An arginine on a loop of the target sat against an aspartate, a tryptophan and a tyrosine of the starting antibody's heavy chain (HC). The light chain (LC) covered the rest of the site, a strand bearing two consecutive phenylalanines and part of a helix. The target was an ABM domain-containing protein from Actinomycetes, and the binder was an Fv.

Target: MTVGFVAFHYPGPEHFEEFVGRVRTACEFVRTRPACLTAECWVTADGEAVVTTGRFESAEALKAAFAAARDSGVITERDEREHRPREFFTLLSR

Starting design: VH: QVQLVQSGAEVKKPGASVKVSCKAFGYTFTSYDMHWVRQAPGQGLEWVGWIYPKSGTTNYAQKFQGRVTMTRDTSISTAYMELSRLRSDDTAVYYCARLPSIVTDESIWGQGTMVTVSS VL: DIQMTQSPSSVSASVGDRVTIACRASESTSDLLNWYQQRPGKAPQLLIYAVIMLDSGVPSRFSGSGSGTDFTLTINSLQPEDFATYYCQQNNRYPGTFGGGTKLEIK

Predicted complex (target, then binder):
């Protein structure tokens, strides 16, 4: 069963472009993970958030990809450039 | 292989302070929040706060603001929680834990440290 | 701080029953909602993370659902080992807040 995710990051204005670059690097890493179908970096039209979306062939593949990303350091629990807590949603295909 | 090992049980009098330690093994200590959660005898779980070991940034539950201090020593992969001005209702088992977050992970709990506050 | 309200606080049920436990957040959260099982004298153990994701080794009779402020843990066909206390926990906005717990007892 295909599983998706979406995550929102809220970097401060003075860090925004640098943060986008970091998120793009994380997306490049996730794209190489087993059973990853997509991993993309977006910004909201109002310029407030950096957004990631992705799809995996299974929930197990999603979990494994995030574990690998964490172990490599491309994603971390906190980032001082963010001024609001991140938001994360796991998505089910309909 | 991945585990959290806490300091031993403490008995304290009201008004004293206690400092509980939590040593991490088998994972990169600085990459994950360390949570502290307590449980009074026969009661539910109560979140105390977290520390992010890389930066030392903390966030405390409002109930504990002003009485709790969370610190860490990254050279020995150890987190600390100090609770001051102890009262009898602070008697609880105190856990350190890694909890699931945006990075979608398993949870890891220390064995717990019993803190008894009695006169 | 976000308040997490669990209901019911306790349930009496028999082996084979279907049990549903509710958890409500005082504010809408992202889907970083977890469920734990705790046996007496033990640290809590993760069952479900991110509302729906079973932790490794957790039986398929456990399932999670919900979004926003309302979340549910369902146990289909209770087994003897399922009699324990269950907690929900949100780990997003000022993370770490737990529900009050639901004790599941054998009838």
């Amino acid at each position: 069963m295909t599983v998706g995710f979406v995550a929102f990051h809220y970097p401060g204005p003075e860090h925004f472009e640098e943060f986008v670059g970091r998120v793009r690097t994380a997306c490049e890493f996730v794209r190489t993970r087993p059973a990853c179908l997509t991993a993309e970096c977006w910004v909201t039209a109002d310029g407030e958030a950096v957004v990631t979306t992705g799809r995996f062939e299974s929930a197990e593949a999603l979990k494994a990809a995030f574990a690998a990303a964490r172990d490599s350091g491309v994603i971390t629990e906190r980032d001082e450039r963010e001024h609001r807590p991140r938001e994360f949603f796991t998505l089910l295909s309909r | 292989q991945v585990q959290l090992v806490q300091s031993g049980a403490e008995v304290k009098k009201p008004g004293a302070s206690v400092k509980v330690s939590c040593k991490a093994f088998g994972y990169t200590f600085t990459s994950y929040d360390m949570h502290w959660v307590r449980q009074a005898p026969g009661q539910g779980l109560e979140w105390v706060g977290w520390i992010y070991p890389k930066s030392g940034t903390t966030n405390y539950a409002q109930k504990f603001q002003g009485r709790v201090t969370m610190t860490r020593d990254t050279s020995i992969s150890t987190a600390y929680m100090e609770l001051s001005r102890l009262r009898s209702d602070d008697t609880a088992v105190y856990y350190c834990a890694r909890l699931p977050s945006i990075v979608t992970d398993e949870s890891i709990w220390g064995q717990g440290t019993m803190v008894t506050v009695s006169s | 701080d976000i308040q997490m309200t669990q209901s019911p606080s306790s349930v009496s049920a028999s082996v084979g029953d279907r049990v549903t436990i509710a958890c409500r957040a005082s504010e809408s959260t992202s889907d970083l909602l977890n469920w734990y099982q705790q046996r007496p004298g033990k640290a809590p153990q993760l069952l479900i993370y991110a509302v729906i994701m079973l932790d490794s080794g957790v039986p398929s009779r456990f399932s999670g659902s919900g979004s926003g402020t309302d979340f549910t843990l369902t146990i289909n066909s209770l087994q003897p080992e399922d009699f324990a206390t269950y907690y929900c926990q949100q780990n997003n906005r000022y993370p770490g807040t737990f529900g009050g717990g639901t004790k599941l007892e054998i009838k």

All structures and effects described here came from computation, and none was measured in an experiment. Numbering is sequential along each chain, with no antibody scheme applied, and residues without an HC or LC prefix belong to the target.

The first candidate was HC Y52->L + LC L32->D. The tyrosine, in CDR-H2, lay against E77 and the loop arginine, R78, and hydrogen-bonded to the R78 backbone; the CDR-L1 leucine rested on F88. Predicted affinity was far lower, and no reliable pose emerged. Disturbing the loop and strand contacts together may have been too much, though neither replacement could be singled out.

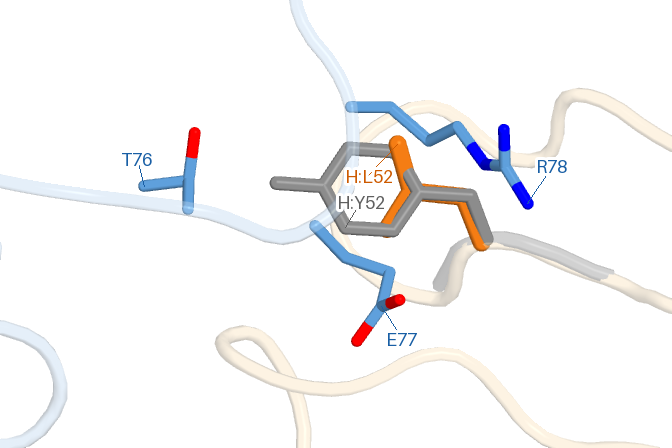
HC Y52->L laid onto the earlier pose near T76, E77 and R78, with the old side chain gray, the new one orange and target residues blue. These views use one predicted model apiece and draw its polar contacts as dashes; the description keeps to bonds found in a majority of the models.

Next came HC D33->E + LC A50->S. The CDR-H1 aspartate formed a salt bridge with R78 while sitting close to the like charge of E77, and the CDR-L2 alanine only grazed T90. The modelled interface deteriorated sharply, leaving the binding mode uncertain. Glutamate keeps the charge, so its extra length may have fitted poorly between E77 and R78, although the serine could have contributed.

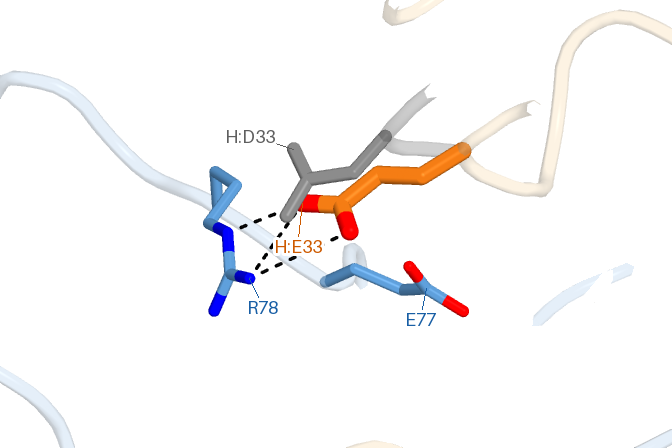
HC D33->E beside E77 and R78.

HC T104->S + LC M53->L changed a CDR-H3 threonine that brushed R70 and a CDR-L2 methionine that leaned on the helix at A59. The pair was predicted to be neutral and was not carried forward. Leucine still met A59, and serine made only glancing contact with R70 and E77, so the interface had apparently changed little.

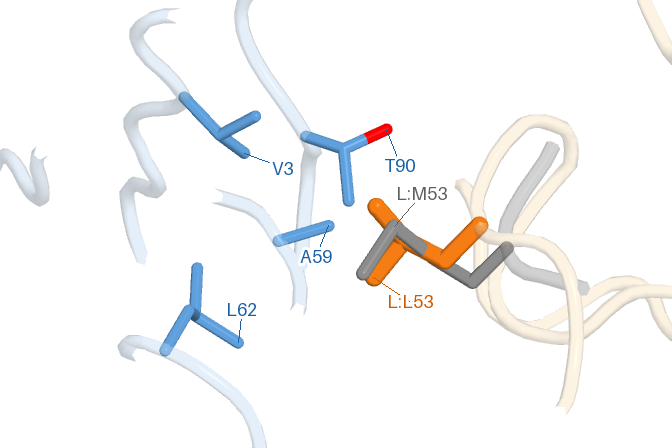
LC M53->L with V3, A59, L62 and T90.

In HC S31->D + HC D33->Y, the serine being replaced had a main-chain hydrogen bond with E77, and the aspartate had the R78 salt bridge. Predicted affinity was lower. The tyrosine found a hydrogen bond to the R78 backbone, but both original bonds disappeared, HC W50 and HC Y52 no longer packed against R78, and HC V103 left I75. The salt bridge may have helped hold the arginine against its aromatic neighbours.

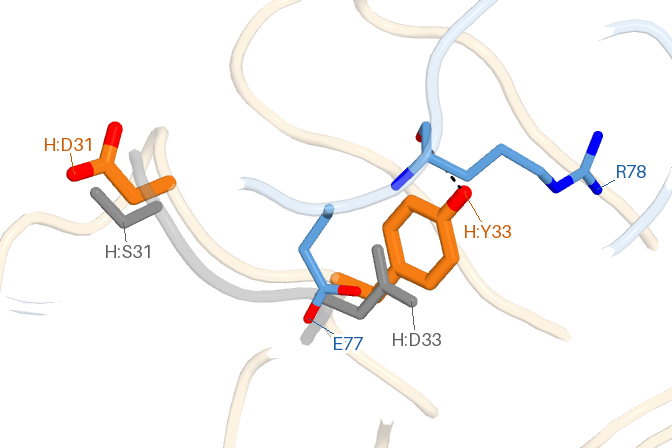
HC D33->Y and HC S31->D near E77 and R78.

HC Y52->R + HC S55->H altered CDR-H2, where the tyrosine met E77 and R78 and the serine just reached E80. This was predicted to be deleterious. The complex could not be placed with confidence, but a positive charge introduced beside R78, in place of an aromatic ring, was a plausible liability.

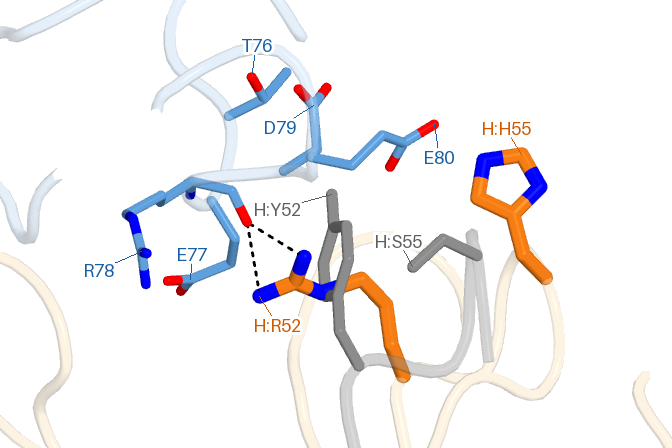
HC Y52->R and HC S55->H along the target stretch from T76 to E80.

HC T104->M + LC D55->Y combined the threonine at the fringe of R70 with a CDR-L2 aspartate that was salt-bridged to K63. Predicted affinity was about the same, so the starting design stayed. The tyrosine found no lasting partner and the methionine only skimmed R70. LC Y49 came off K63 and HC V103 off I75, while HC S101 gained a hydrogen bond to R70. Either that bond offset the losses, or the K63 salt bridge was worth little.

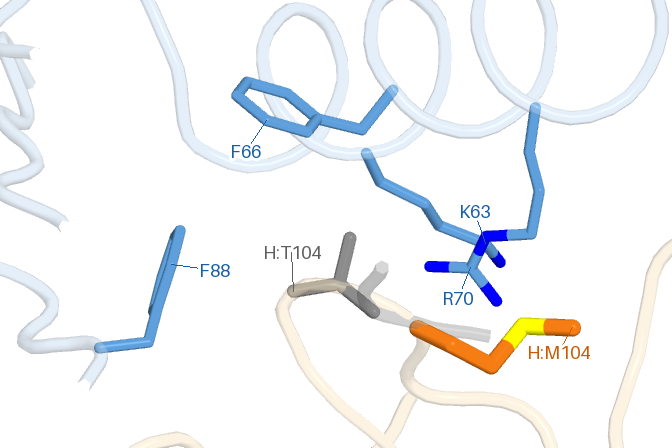
HC T104->M with K63, F66, R70 and F88.

HC D33->F + HC D105->T replaced the acidic partner of R78 and a CDR-H3 aspartate that had no stable contact with the target. The modelled interface deteriorated greatly, with no dependable pose. The likelier cause was the phenylalanine, which is bulky and cannot form a salt bridge.

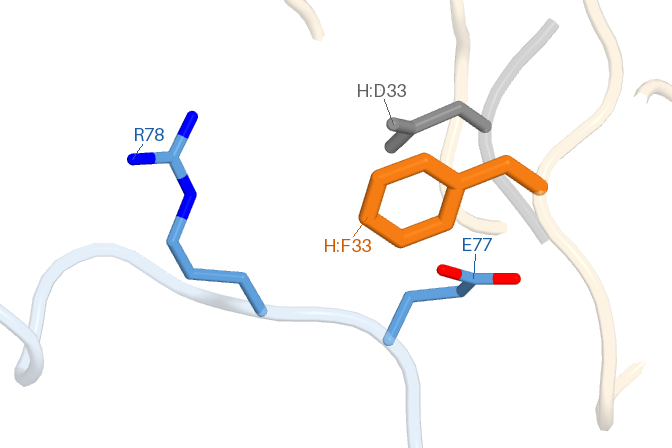
HC D33->F beside E77 and R78.

HC D33->K changed only the aspartate next to E77 and R78. Predicted affinity was much lower, and the model did not settle on an arrangement. A lysine might have been expected to suit E77, but the result suggested that complementing R78 mattered more. It also tied a loss directly to this position, in keeping with the glutamate, tyrosine and phenylalanine candidates.

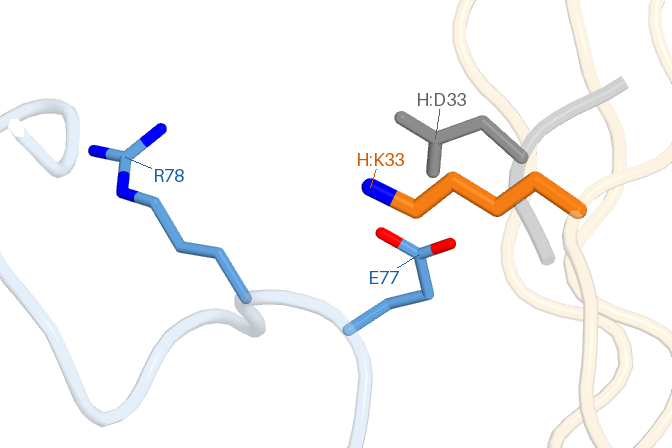
HC D33->K beside E77 and R78.

HC Y32->Q + LC S30->W involved a CDR-H1 tyrosine lying on R70 and a CDR-L1 serine tucked against E87, F88 and F89. The combination was predicted to be strongly deleterious and gave no trustworthy pose. Tryptophan may have been too large for a spot so near the strand, and losing the ring against R70 could have added to the cost.

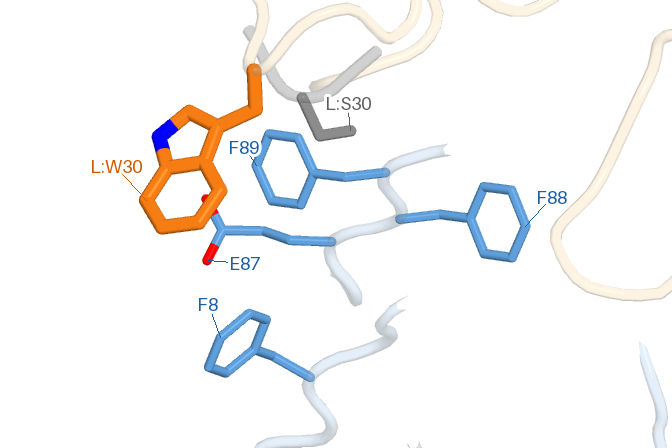
LC S30->W laid onto the earlier pose, with F8, E87, F88 and F89.

The next candidate was LC D31->P + LC P95->A. The CDR-L1 aspartate touched F89 and shared a main-chain hydrogen bond with F88, while the CDR-L3 proline scarcely reached R78. The modelled interface was about as good as before, and the pair was not kept. The new proline retained F89 but lost the hydrogen bond, as might be expected without an amide hydrogen, and the alanine made no steady contact. The pose shifted: HC S31 bonded to the R70 backbone, HC V103 moved from I75 to F88, and LC S30 lost E87 and F89. Gains and losses seemed to cancel.

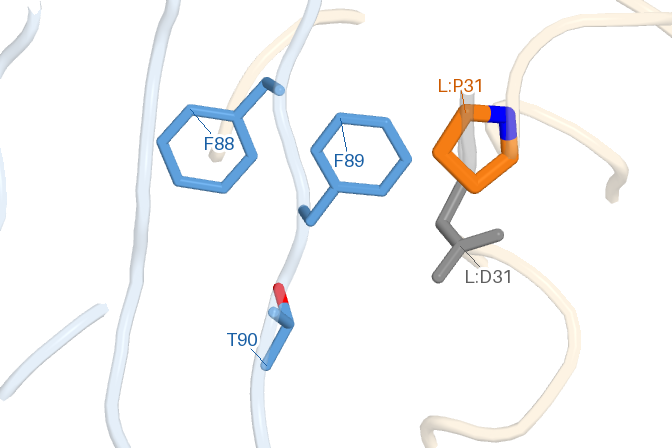
LC D31->P with F88, F89 and T90.

HC D105->Q + LC S30->I returned to the unengaged CDR-H3 aspartate and the serine against E87, F88 and F89. Predicted affinity was far lower, and the geometry was unresolved. Both larger residues at LC S30 had now fared badly, which suggested limited room, although neither was tested alone.

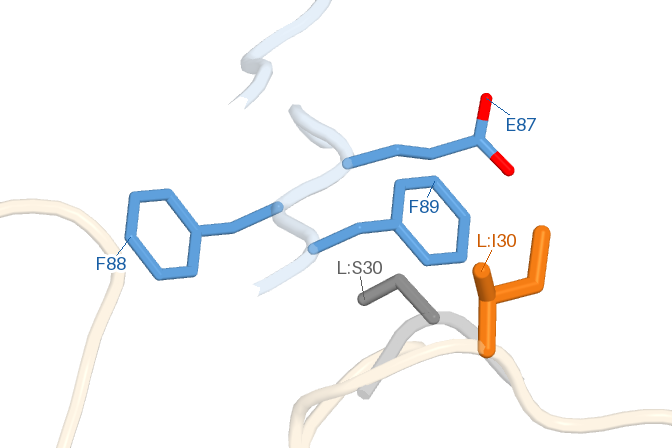
LC S30->I laid onto the earlier pose, with E87, F88 and F89.

HC Y52->F + LC I52->R took the hydroxyl from the tyrosine bonded to the R78 backbone and replaced a CDR-L2 isoleucine resting on T90 and L92. The modelled interface deteriorated. Phenylalanine lay along T76, E77 and R78 without the hydrogen bond, and arginine made no lasting contact. HC S31 gained contacts with R70 and HC D33 a bond to E77, but packing on I75, E87 and F88 was reduced. Both the missing hydroxyl and the lost hydrophobic contact with L92 were plausible causes.

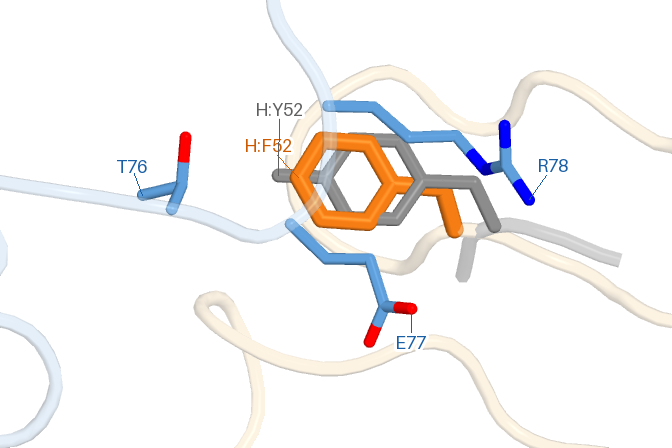
HC Y52->F with T76, E77 and R78.

HC Y52->A, on its own, removed the whole ring from beside E77 and R78. It was predicted to be deleterious, and no convincing pose was found. Together with the leucine, arginine and phenylalanine candidates, this suggested that the tyrosine helped secure the target loop in the starting design.

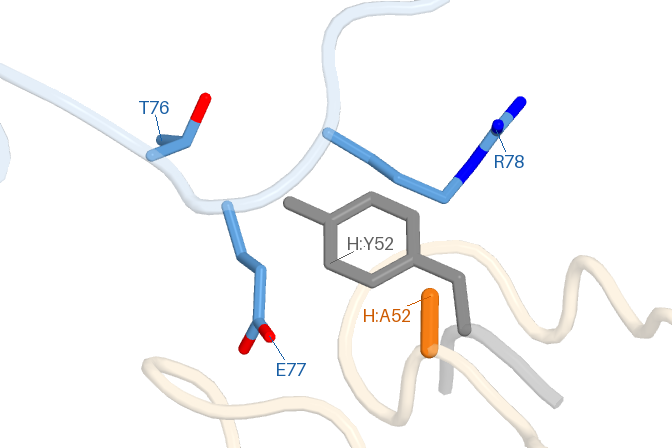
HC Y52->A with T76, E77 and R78.

LC D31->S + LC L32->E changed neighbours on CDR-L1: the aspartate that touched F89 and paired with the F88 backbone, and the leucine that lay on F88. Predicted affinity was far higher, and this became the best design so far. Serine kept the aspartate's contacts, packed against T90, and hydrogen-bonded to both its backbone and its side chain. Glutamate only grazed F88. HC I102 now reached L62 and F66 and the HC V103 backbone bonded to R70, while HC D33 and HC Y52 eased away from E77. A small hydroxyl probably suited the strand better than a carboxylate, but the two replacements were never separated. The result also cautioned against blaming the first candidate's loss simply on an acid at LC position 32.

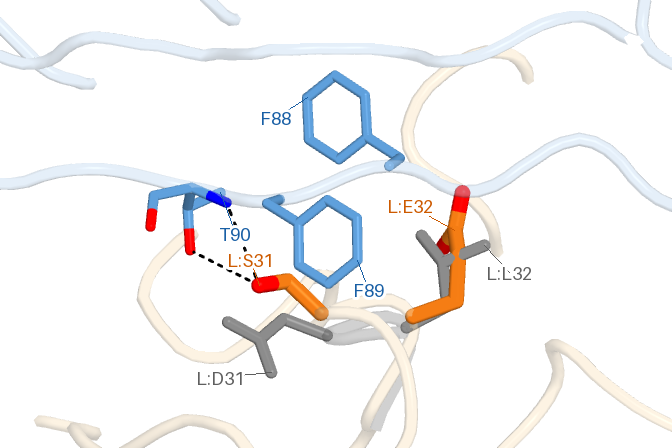
LC D31->S and LC L32->E with F88, F89 and T90.

On that new background came LC M53->L, where the methionine now lay against A59, L62 and K63. The modelled interface improved, and the leucine was carried forward. It touched the same residues, while HC I102 lost L62 and LC S56 lost a hydrogen bond to K63, so the contacts did not explain the gain. A less flexible side chain may have fitted the helix better in this setting. Earlier, alongside HC T104->S and packing only against A59, it had brought no benefit.

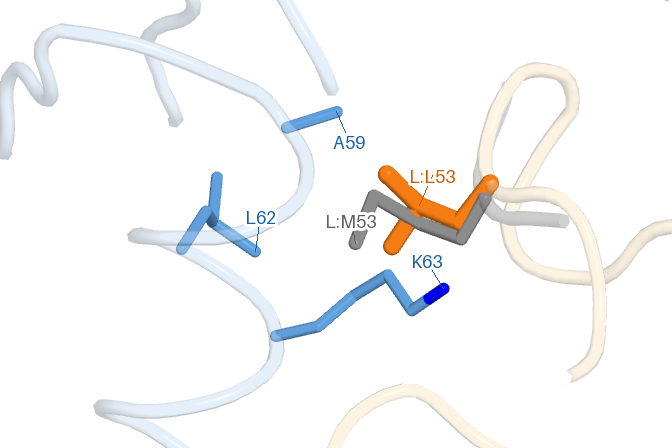
LC M53->L with A59, L62 and K63.

LC N92->Q + LC G96->Y lay in CDR-L3, where the asparagine just reached P85, R86 and E87 and the glycine had no stable target contact. The pair was predicted to be beneficial and joined the best design so far. Glutamine hydrogen-bonded to the R86 backbone, and HC S101 gained a bond to E77, although LC S31 stopped packing against T90. The longer amide probably supplied the necessary reach. The tyrosine made no steady contact but could have helped by shaping the loop.

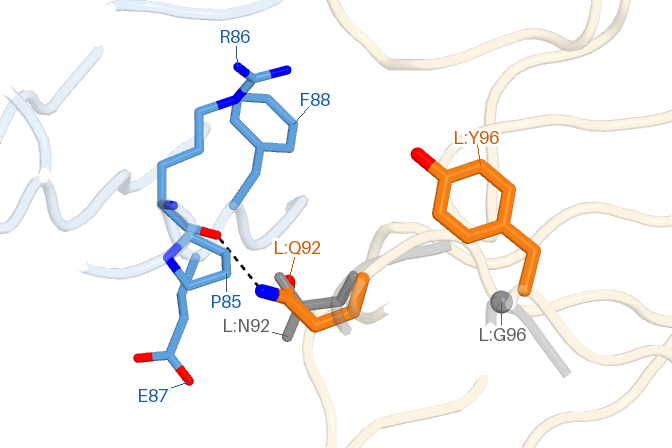
LC N92->Q and LC G96->Y with P85, R86, E87 and F88.

HC I102->V + LC L54->E shortened the CDR-H3 isoleucine lying against F66 and F88 and replaced a CDR-L2 leucine whose backbone bonded to K63. Predicted affinity was far lower, with no reliable pose, and neither replacement was kept. Valine may have underfilled the space by the phenylalanines, or glutamate may have unsettled CDR-L2.

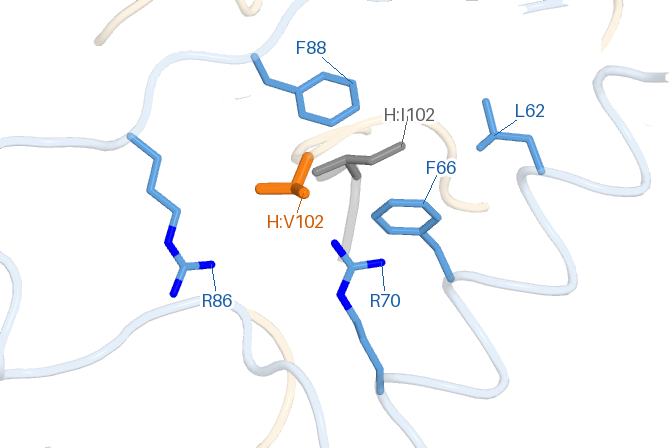
HC I102->V with L62, F66, R70, R86 and F88.

The best design overall carried LC D31->S + LC L32->E + LC M53->L + LC N92->Q + LC G96->Y with an unchanged heavy chain. Its interface was modelled confidently, and its predicted affinity was far higher than that of the start.

Final design: VH: QVQLVQSGAEVKKPGASVKVSCKAFGYTFTSYDMHWVRQAPGQGLEWVGWIYPKSGTTNYAQKFQGRVTMTRDTSISTAYMELSRLRSDDTAVYYCARLPSIVTDESIWGQGTMVTVSS VL: DIQMTQSPSSVSASVGDRVTIACRASESTSSELNWYQQRPGKAPQLLIYAVILLDSGVPSRFSGSGSGTDFTLTINSLQPEDFATYYCQQNQRYPYTFGGGTKLEIK

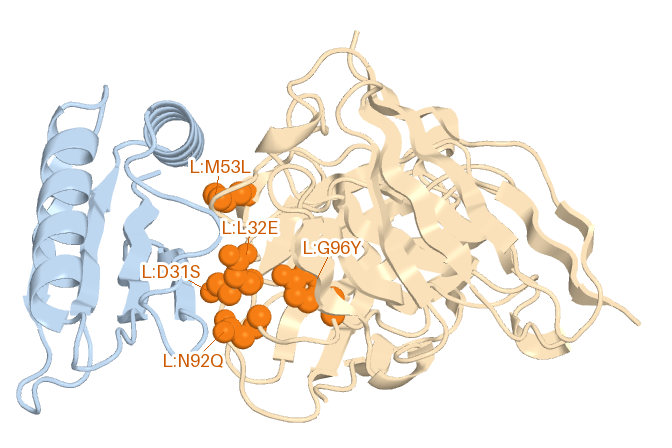
The whole final complex, with the target pale blue, the binder pale orange and the side chains that differ from the start as orange spheres.

At the target's E77 and R78 loop, the predictions favored a short acid at HC 33, salt-bridged to R78, with HC W50 packed alongside and HC S101 and HC T104 bonded to E77. They also favored keeping HC Y52, although it was tested only in the starting design and was not a main contact at the end. Toward the helix, HC I102 provided hydrophobic bulk against F66 and F88, HC V103 engaged R70 and the loop, and HC D105 ended up salt-bridged to R70.

Along the strand, the predictions favored small polar residues at LC 30 and LC 31, the latter bonding to F88 and T90. Longer polar side chains suited R86, which finished with a salt bridge to LC E32 and a backbone hydrogen bond from LC Q92. Aliphatic residues were preferred at LC 52, against T90 and L92, and at LC 53, against K63. The changes to avoid were a longer, aromatic or positive residue at HC 33 and loss of the tyrosine at HC 52. Judging from paired replacements alone, the predictions also argued against bulk at LC 30, a positive charge at LC 52, and trimming HC I102 while putting an acid at LC 54.